Client: The target is the Lipocalin-like domain-containing protein from Capnocytophaga.
Target sequence: MKYISLFFISVFVGITTSCKQEITKQELSALNGYWEIEKVTTAEGQVKEYKINTTVDYIQLEENEKGFRKKVYPNLNGRYQTSDNAEFFTLKKNTDTQWEIIYQTNENTWTEILTSINANHFQVLNQAGVTYHYKRWQSFDLQQ
Starting minibinder: GLEIEVGENEILVILIVKEITKDTRRFLRSVAEAAQKNGYEVFLNVSRSEDEAYILLRLIKKQ

Co-folded model of the target and the binder:
Amino acid sequence: MKYISLFFISVFVGITTSCKQEITKQELSALNGYWEIEKVTTAEGQVKEYKINTTVDYIQLEENEKGFRKKVYPNLNGRYQTSDNAEFFTLKKNTDTQWEIIYQTNENTWTEILTSINANHFQVLNQAGVTYHYKRWQSFDLQQ
Amino acid sequence: GLEIEVGENEILVILIVKEITKDTRRFLRSVAEAAQKNGYEVFLNVSRSEDEAYILLRLIKKQ
């Protein structure tokens, strides 16, 4: 009796550890909206946390896995002052089944890997091995 | 907690509270109104965690 129980537990653990995380195309829609940096992890594993930020990022995902990202400067009445400069991007799944965010400006192109995303957080890895952790931002109206 | 950082062209007012109350809002409005009267542009951001709210007023001298 005891040996059957131990064997069953061991087999169950082995089976469940094979689960892997491909971000689905449907999950990409969660990129839409307002985000603030919450943490940066360097390639060496050093962590810098951000408790409050002066700017927020607005991301809009459009048709054909293209979109843009803009800086937003929150104001007193829940309105936002936006920058004129948008960074346009394309989402592309690479041969390792990872989603890449390929940014293009007038002068530069660079790529980040989307490593995780849900309704309230997303995480990207840049080409220098730095991980950026974002949390969803909610506007604040001072008059309420 | 309240922290104020004064620079040459900007003032940062950071307020950390467990909960944003009517008194919190009144204080923030008073600071913002006073700053605007004295020629500052005012930006306000709030970031919330499980236990606290961080409030940043950034007062920038108009040129």
């Amino acid at each position: 009796m005891k040996y059957i129980s131990l064997f069953f537990i061991s087999v169950f653990v082995g089976i469940t550890t094979s689960c892997k995380q491909e971000i689905t195309k449907q999950e990409l829609s969660a990129l839409n909206g307002y985000w603030e940096i919450e943490k940066v992890t360097t390639a060496e594993g050093q962590v810098k946390e951000y408790k409050i930020n002066t700017t927020v990022d607005y991301i809009q995902l459009e048709e054909n896995e293209k979109g843009f990202r803009k800086k937003v400067y929150p104001n007193l009445n829940g309105r936002y002052q936006t920058s004129d400069n948008a960074e346009f991007f394309t989402l592309k799944k690479n041969t390792d089944t990872q989603w890449e965010i390929i940014y293009q400006t007038n002068e530069n192109t660079w790529t980040e890997i989307l490593t995780s995303i849900n309704a309230n957080h997303f995480q990207v890895l840049n080409q220098a091995g730095v991980t950026y952790h974002y949390k969803r931002w909610q506007s604040f109206d001072l008059q309420q | 907690g309240l922290e104020i950082e004064v620079g040459e062209n900007e003032i940062l007012v950071i307020l950390i509270v467990k909960e944003i109350t009517k008194d919190t809002r009144r204080f923030l409005r008073s600071v913002a109104e006073a700053a605007q009267k004295n020629g500052y542009e005012v930006f306000l951001n709030v970031s919330r965690s499980e236990d606290e709210a961080y409030i940043l007023l950034r007062l920038i001298k108009k040129q």

Consultant: Every structure and binding outcome here comes from computation, with nothing measured.

Client: For the first trial, does binding survive L44A intact?

Consultant: No, it is predicted to weaken. L44, on the binder's third strand, makes a backbone hydrogen bond with target P74, while its side chain rests against L76, F140 and L142. With alanine, the complex cannot be modelled reliably. Alanine probably reaches too little of that hydrophobic patch. The starting design remains the current lead.

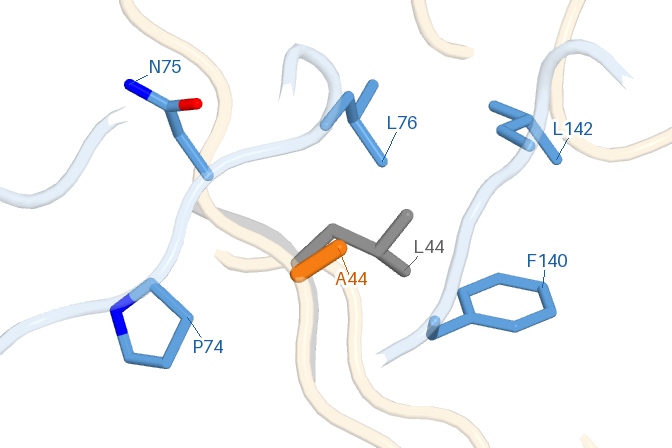
L44A near target P74, L76, F140 and L142, with the old side chain gray, the new one orange and target residues blue. Throughout, dashed lines are the polar contacts of just the one model drawn; the discussion ignores those that don't recur across predictions.

Client: Identify the impact of E41S on binding strength.

Consultant: Predicted strength is essentially unaffected. Binder E41 only grazes target Q81, and serine has no lasting contact. Binder F43 and N45 also lose their packing against target Y73 and I52, respectively, at no evident cost. The mutation is not kept.

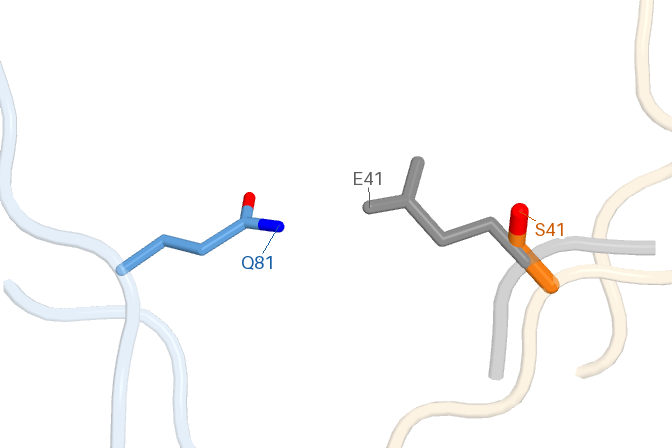
E41S beside target Q81.

Client: Suppose we introduce I20L+N45F+Y54E. What happens to binding?

Consultant: Predicted binding decreases sharply, and no dependable pose emerges. In the current lead, loop residue I20 touches target F140, and Y54 lies against target K51 and I52. Binder N45 contacts I52 and P74 and hydrogen-bonds to W137 and the N53 backbone. Phenylalanine could crowd that site, and glutamate lacks tyrosine's broad ring, but the blame cannot be divided.

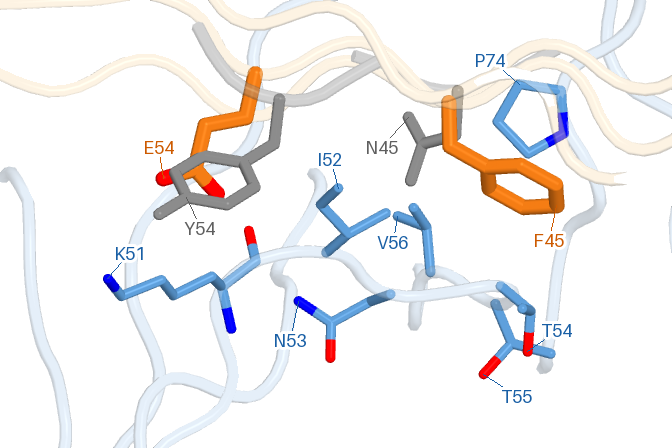
N45F and Y54E near target K51, I52, N53, T54 and P74.

Client: How does S30A change affinity for the target?

Consultant: It probably leaves predicted affinity unchanged. This position on the binder's helix makes no consistent target contact as serine or alanine, so serine stays.

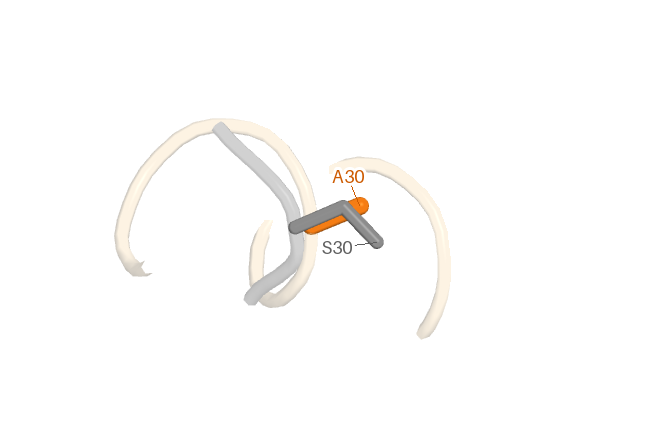
S30A, with no target residue near enough to draw.

Client: Up, down or flat: how does L44Y affect binding?

Consultant: Down, by prediction, with the binder's placement now uncertain. Tyrosine puts a larger ring and a hydroxyl where leucine meets target L76, F140 and L142. Since alanine also does worse, the patch seems to need a particular fit, which extra bulk does not supply.

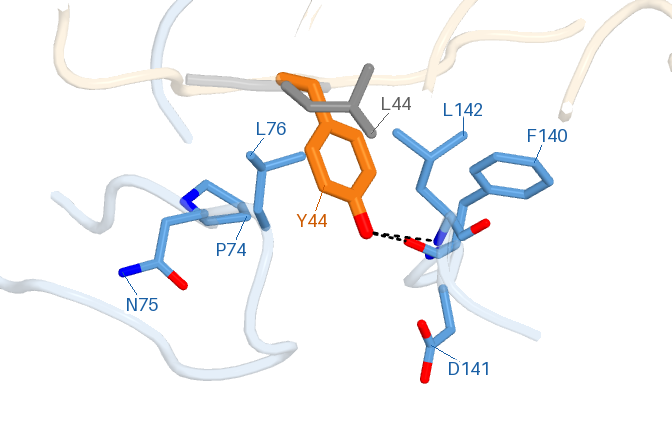
L44Y among target P74, L76, F140 and L142.

Client: Summarise the binding consequence of N45P.

Consultant: Essentially unaltered binding is predicted. Proline gives up asparagine's hydrogen bonds and its I52 contact, and sits against target T54 and P74. Binder V46 gains a backbone hydrogen bond to target W137, while binder S47 loses its bonds to K51 and K135. The gains may offset the losses, so N45's polar contacts look replaceable. The current lead stands.

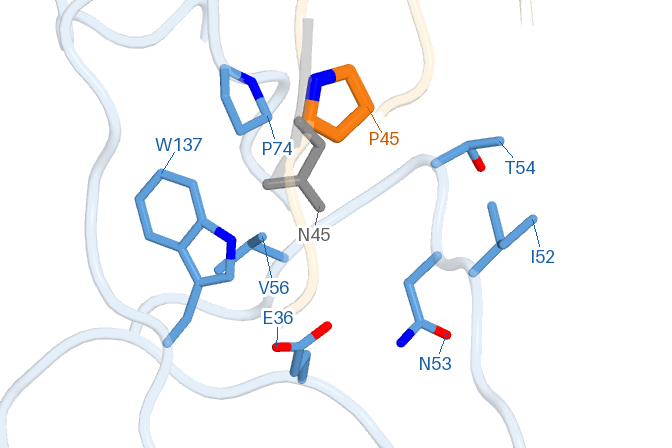
N45P near target I52, N53, T54, P74 and W137.

Client: Does binding survive I16T+R29K+R58Q intact?

Consultant: Yes, intact in the prediction. Binder position 16 stays clear of the target. On the helix, R29 touches target L142 and hydrogen-bonds to its backbone; lysine loses that bond but lies along L142 and Q143. Glutamine at binder position 58 keeps arginine's contact with target T54. With no net gain, none is carried forward.

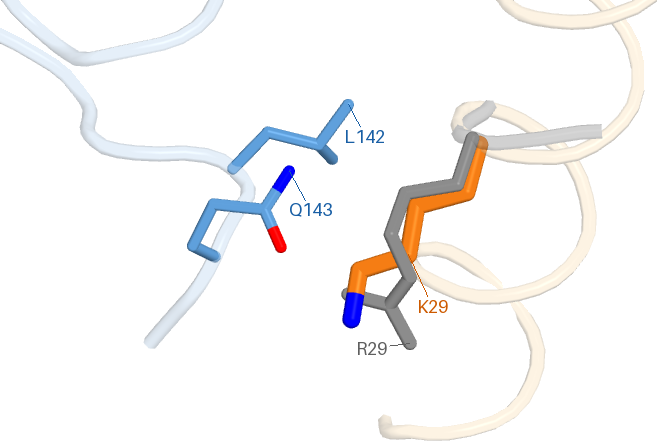
R29K beside target L142 and Q143.

Client: Identify the impact of V42M+V46K+R58N on binding strength.

Consultant: Predicted strength decreases, and the model settles on no trustworthy arrangement. Binder V42, V46 and R58 originally meet target L76, F140 and T54, respectively. Both valines suit a strand and offer compact hydrophobic surfaces. A charged lysine beside F140 is a plausible liability, though this trial does not isolate it.

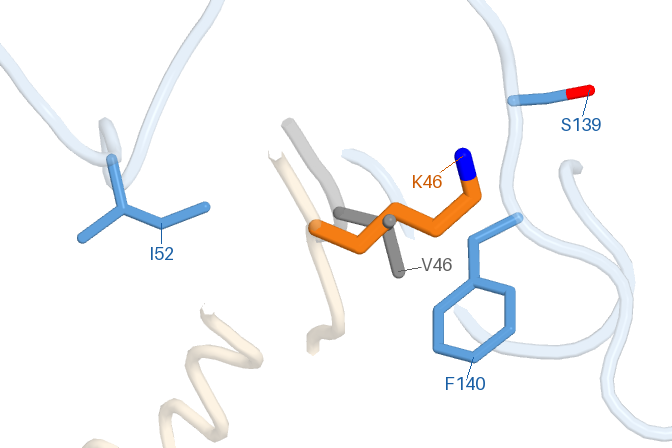
V46K near target I52, S139 and F140.

Client: If we introduce R25W, what happens to binding?

Consultant: Binding is expected to decrease. From the binder's helix, R25 runs along target F140, L142 and Q144 and hydrogen-bonds to the backbone of D141, L142 and Q144. The tryptophan variant has no reliable pose. Its rigid ring probably cannot reproduce arginine's flexible reach and spread of hydrogen-bond donors along the target's tail.

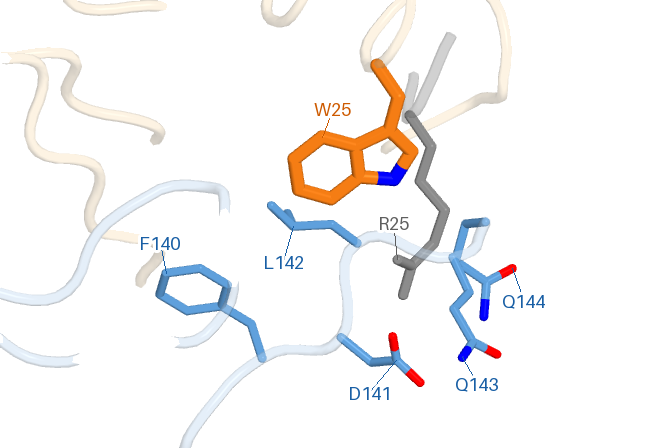
R25W beside the target stretch from F140 to Q144.

Client: How does L44T change affinity?

Consultant: It probably lowers it, and the predicted complex becomes uncertain. Threonine suits strands, but it is shorter and more polar than leucine. Together with alanine and tyrosine, it suggests that target L76, F140 and L142 favor leucine's size and nonpolar shape.

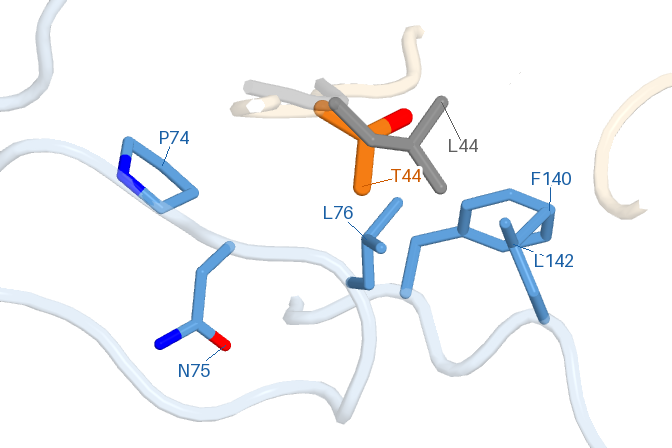
L44T among target P74, L76, F140 and L142.

Client: Up, down or flat for R25Y+R48Y+L56R?

Consultant: Down, according to the prediction, with no firm placement. The mutations replace R25, which grips the target's tail; R48, whose backbone bonds to target K135; and L56, which rests on target I52 and T54. Losing R25 fits the tryptophan result, but a new charge against I52 could also matter.

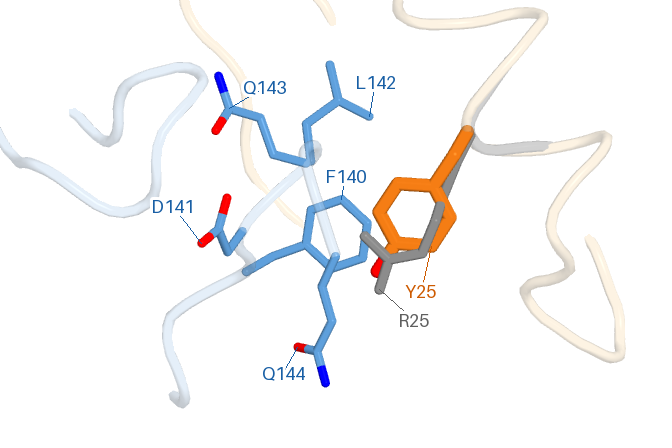
R25Y, laid onto the earlier design's pose, beside target F140 to Q144.

Client: Summarise the binding consequence of R58Y.

Consultant: Enhanced binding is predicted. On the binder's fourth strand, arginine touches only target T54, whereas tyrosine keeps that contact and reaches Y73. Binder F43 gains packing against target P74. Target E36 switches its hydrogen bond from binder S47 to N45, and binder R48 loses its backbone bond to K135. The added aromatic contact is a likely cause, consistent with glutamine touching only T54 in a neutral combination. This becomes the current lead, and further mutations build on it.

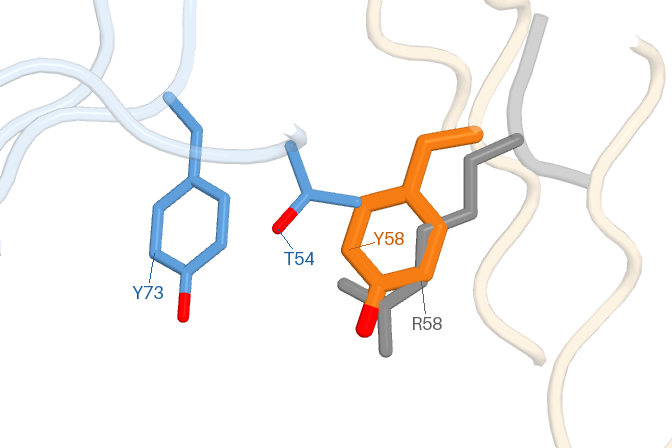
R58Y with target T54 and Y73.

Client: Does binding survive E41M+F43M+V46N intact?

Consultant: No, predicted binding weakens greatly, leaving no credible pose. Binder E41 is marginal, but F43 lies against target Y73, P74 and Q81, and V46 against F140. Removing the ring and making position 46 polar could each disrupt packing along the third strand; their shares are unknown.

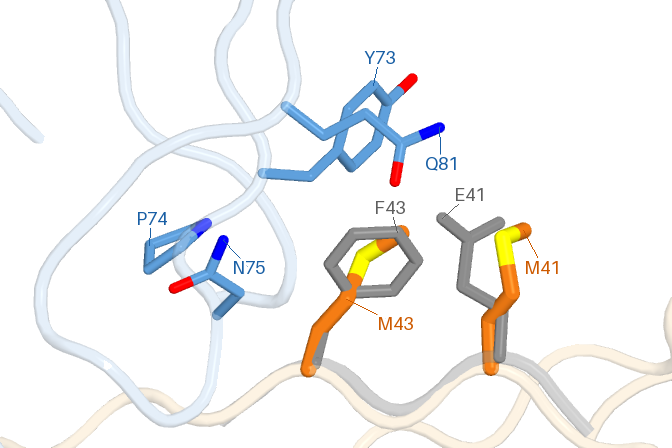
F43M and E41M near target Y73, P74, N75 and Q81.

Client: Identify the impact of V42T+N45D+V46T on binding strength.

Consultant: Predicted strength decreases steeply, and the binder cannot be placed with confidence. The threonines keep valine's shape but bring hydroxyls to target L76 and F140. In the current lead, N45 hydrogen-bonds to target E36, W137 and the N53 backbone, so aspartate would put a negative charge near E36. Either repulsion or buried polarity could contribute.

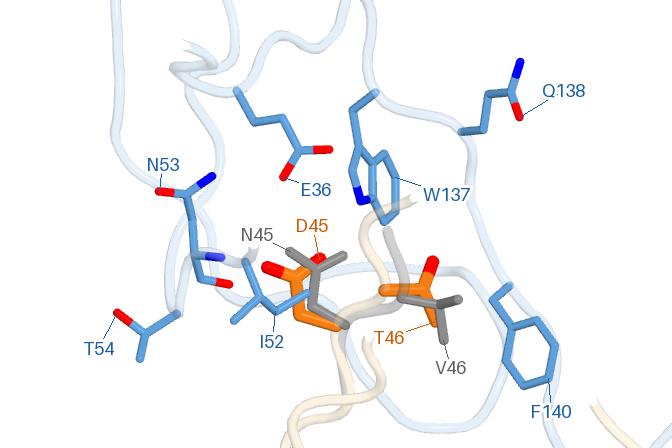
N45D and V46T, laid onto the earlier design's pose, near target E36, N53, W137 and F140.

Client: Suppose we introduce I14Y. What happens to binding?

Consultant: Binding stays put in the prediction. On the binder's second strand, isoleucine has no regular target contact, while tyrosine reaches target I52. Binder S47 trades its bond to the K51 backbone for one to E36, and binder R48 regains its backbone bond to K135. The extra contact brings no clear benefit, so the current lead is unchanged.

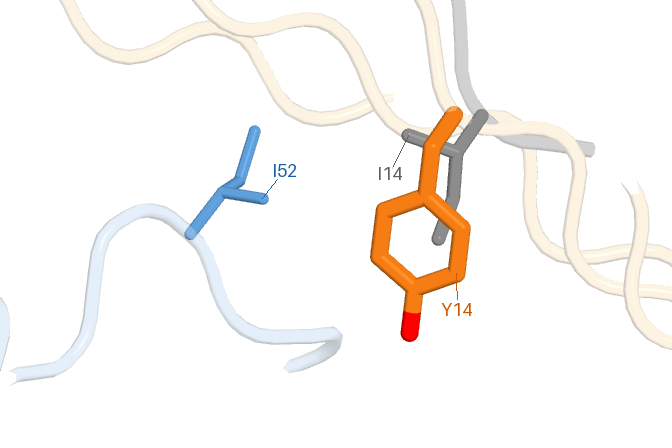
I14Y beside target I52.

Client: How does S30A change affinity now that the binder carries Y58?

Consultant: Predicted affinity again stays about the same. Neither side chain engages the target from this helix position, and the mutation is left out.

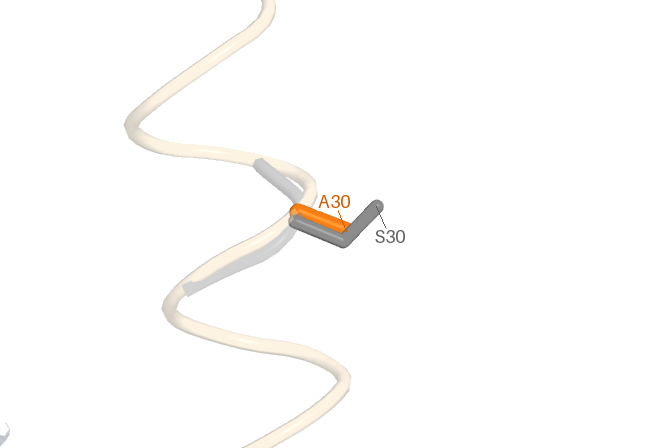
S30A, with no target residue within drawing range.

Client: Up, down or flat for E41D?

Consultant: Flat, as modelled. Shortening the acidic side chain removes its faint contact with target Q81. As with serine, that contact seems to count for little, and E41 stays.

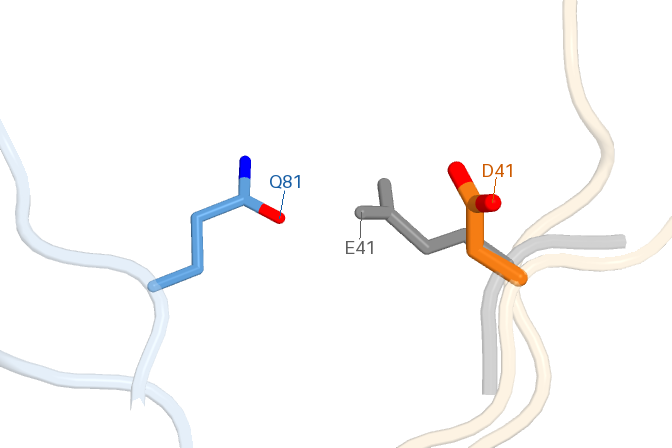
E41D beside target Q81.

Client: Summarise the binding consequence of R25M+R48I+Y54Q.

Consultant: Greatly reduced binding is predicted, with no convincing pose. Methionine cannot make R25's hydrogen bonds to the target's tail, and glutamine removes the ring that binder Y54 lays against target K51 and I52. Binder R48 only brushes F140 in the current lead. Every R25 replacement so far accompanies a loss, although only tryptophan is tested alone.

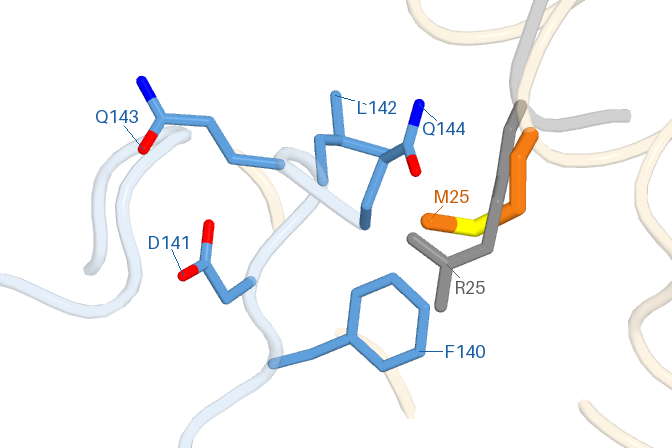
R25M beside target F140 to Q144.

Client: Does binding survive L12K+I14Y+S47A intact?

Consultant: Yes, and it is predicted to improve greatly. Binder L12 scarcely reaches target T54, whereas lysine's long chain settles against it. Y14 adds contact with target I52, and binder L56 now also meets N53. Alanine gives up S47's hydrogen bonds to K135 and the K51 backbone, and only skims K51, I52 and K135.

I14Y alone is neutral, so the gain presumably needs L12K, S47A or some interplay among the mutations. Closer packing along target I52 to T54 may help, but the contacts do not fully explain so large a change. This becomes the current lead.

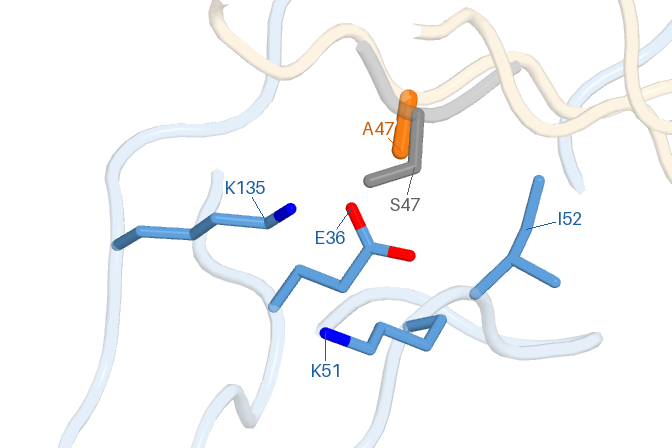
S47A near target E36, K51, I52 and K135.

Client: Which design is best overall?

Consultant: That one, carrying L12K+I14Y+S47A+R58Y. It is predicted to bind far better than the starting design, with a confidently modelled interface.
Final sequence: GLEIEVGENEIKVYLIVKEITKDTRRFLRSVAEAAQKNGYEVFLNVARSEDEAYILLYLIKKQ

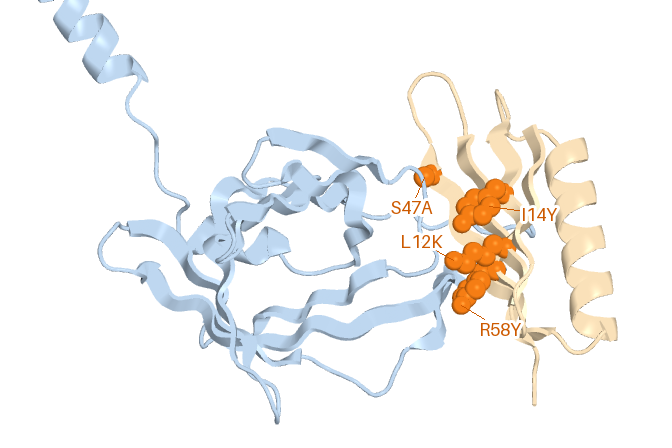
The final complex, with the target pale blue, the binder pale orange and side chains that differ from the start as orange spheres.

Client: What does this target want from a binder?

Consultant: The predictions favor a strand that hydrogen-bonds to the backbone of target P74, with leucine at binder position 44 filling the patch formed by L76, F140 and L142. Binder V42, V46, I20, L28 and A32 surround it with nonpolar contacts. They also favor arginine at binder position 25, bonding to the backbone of the target's tail.

Aromatic binder residues at 43 and 58 suit target Y73. Along target K51 to T54, the best design uses K12, Y14, Y54 and L56, with a small alanine nearby at 47, though their individual contributions are unresolved. Binder position 45 accepts asparagine or proline, while 30 and 41 tolerate the substitutions tested singly.

The clearest things to avoid are smaller, bulkier or more polar replacements for L44, and tryptophan in place of R25. With less certainty, because the evidence comes from combined mutations, the predictions also disfavor other R25 replacements, polar residues at binder positions 42 and 46, phenylalanine or aspartate at 45, and loss of the rings at 43 and 54.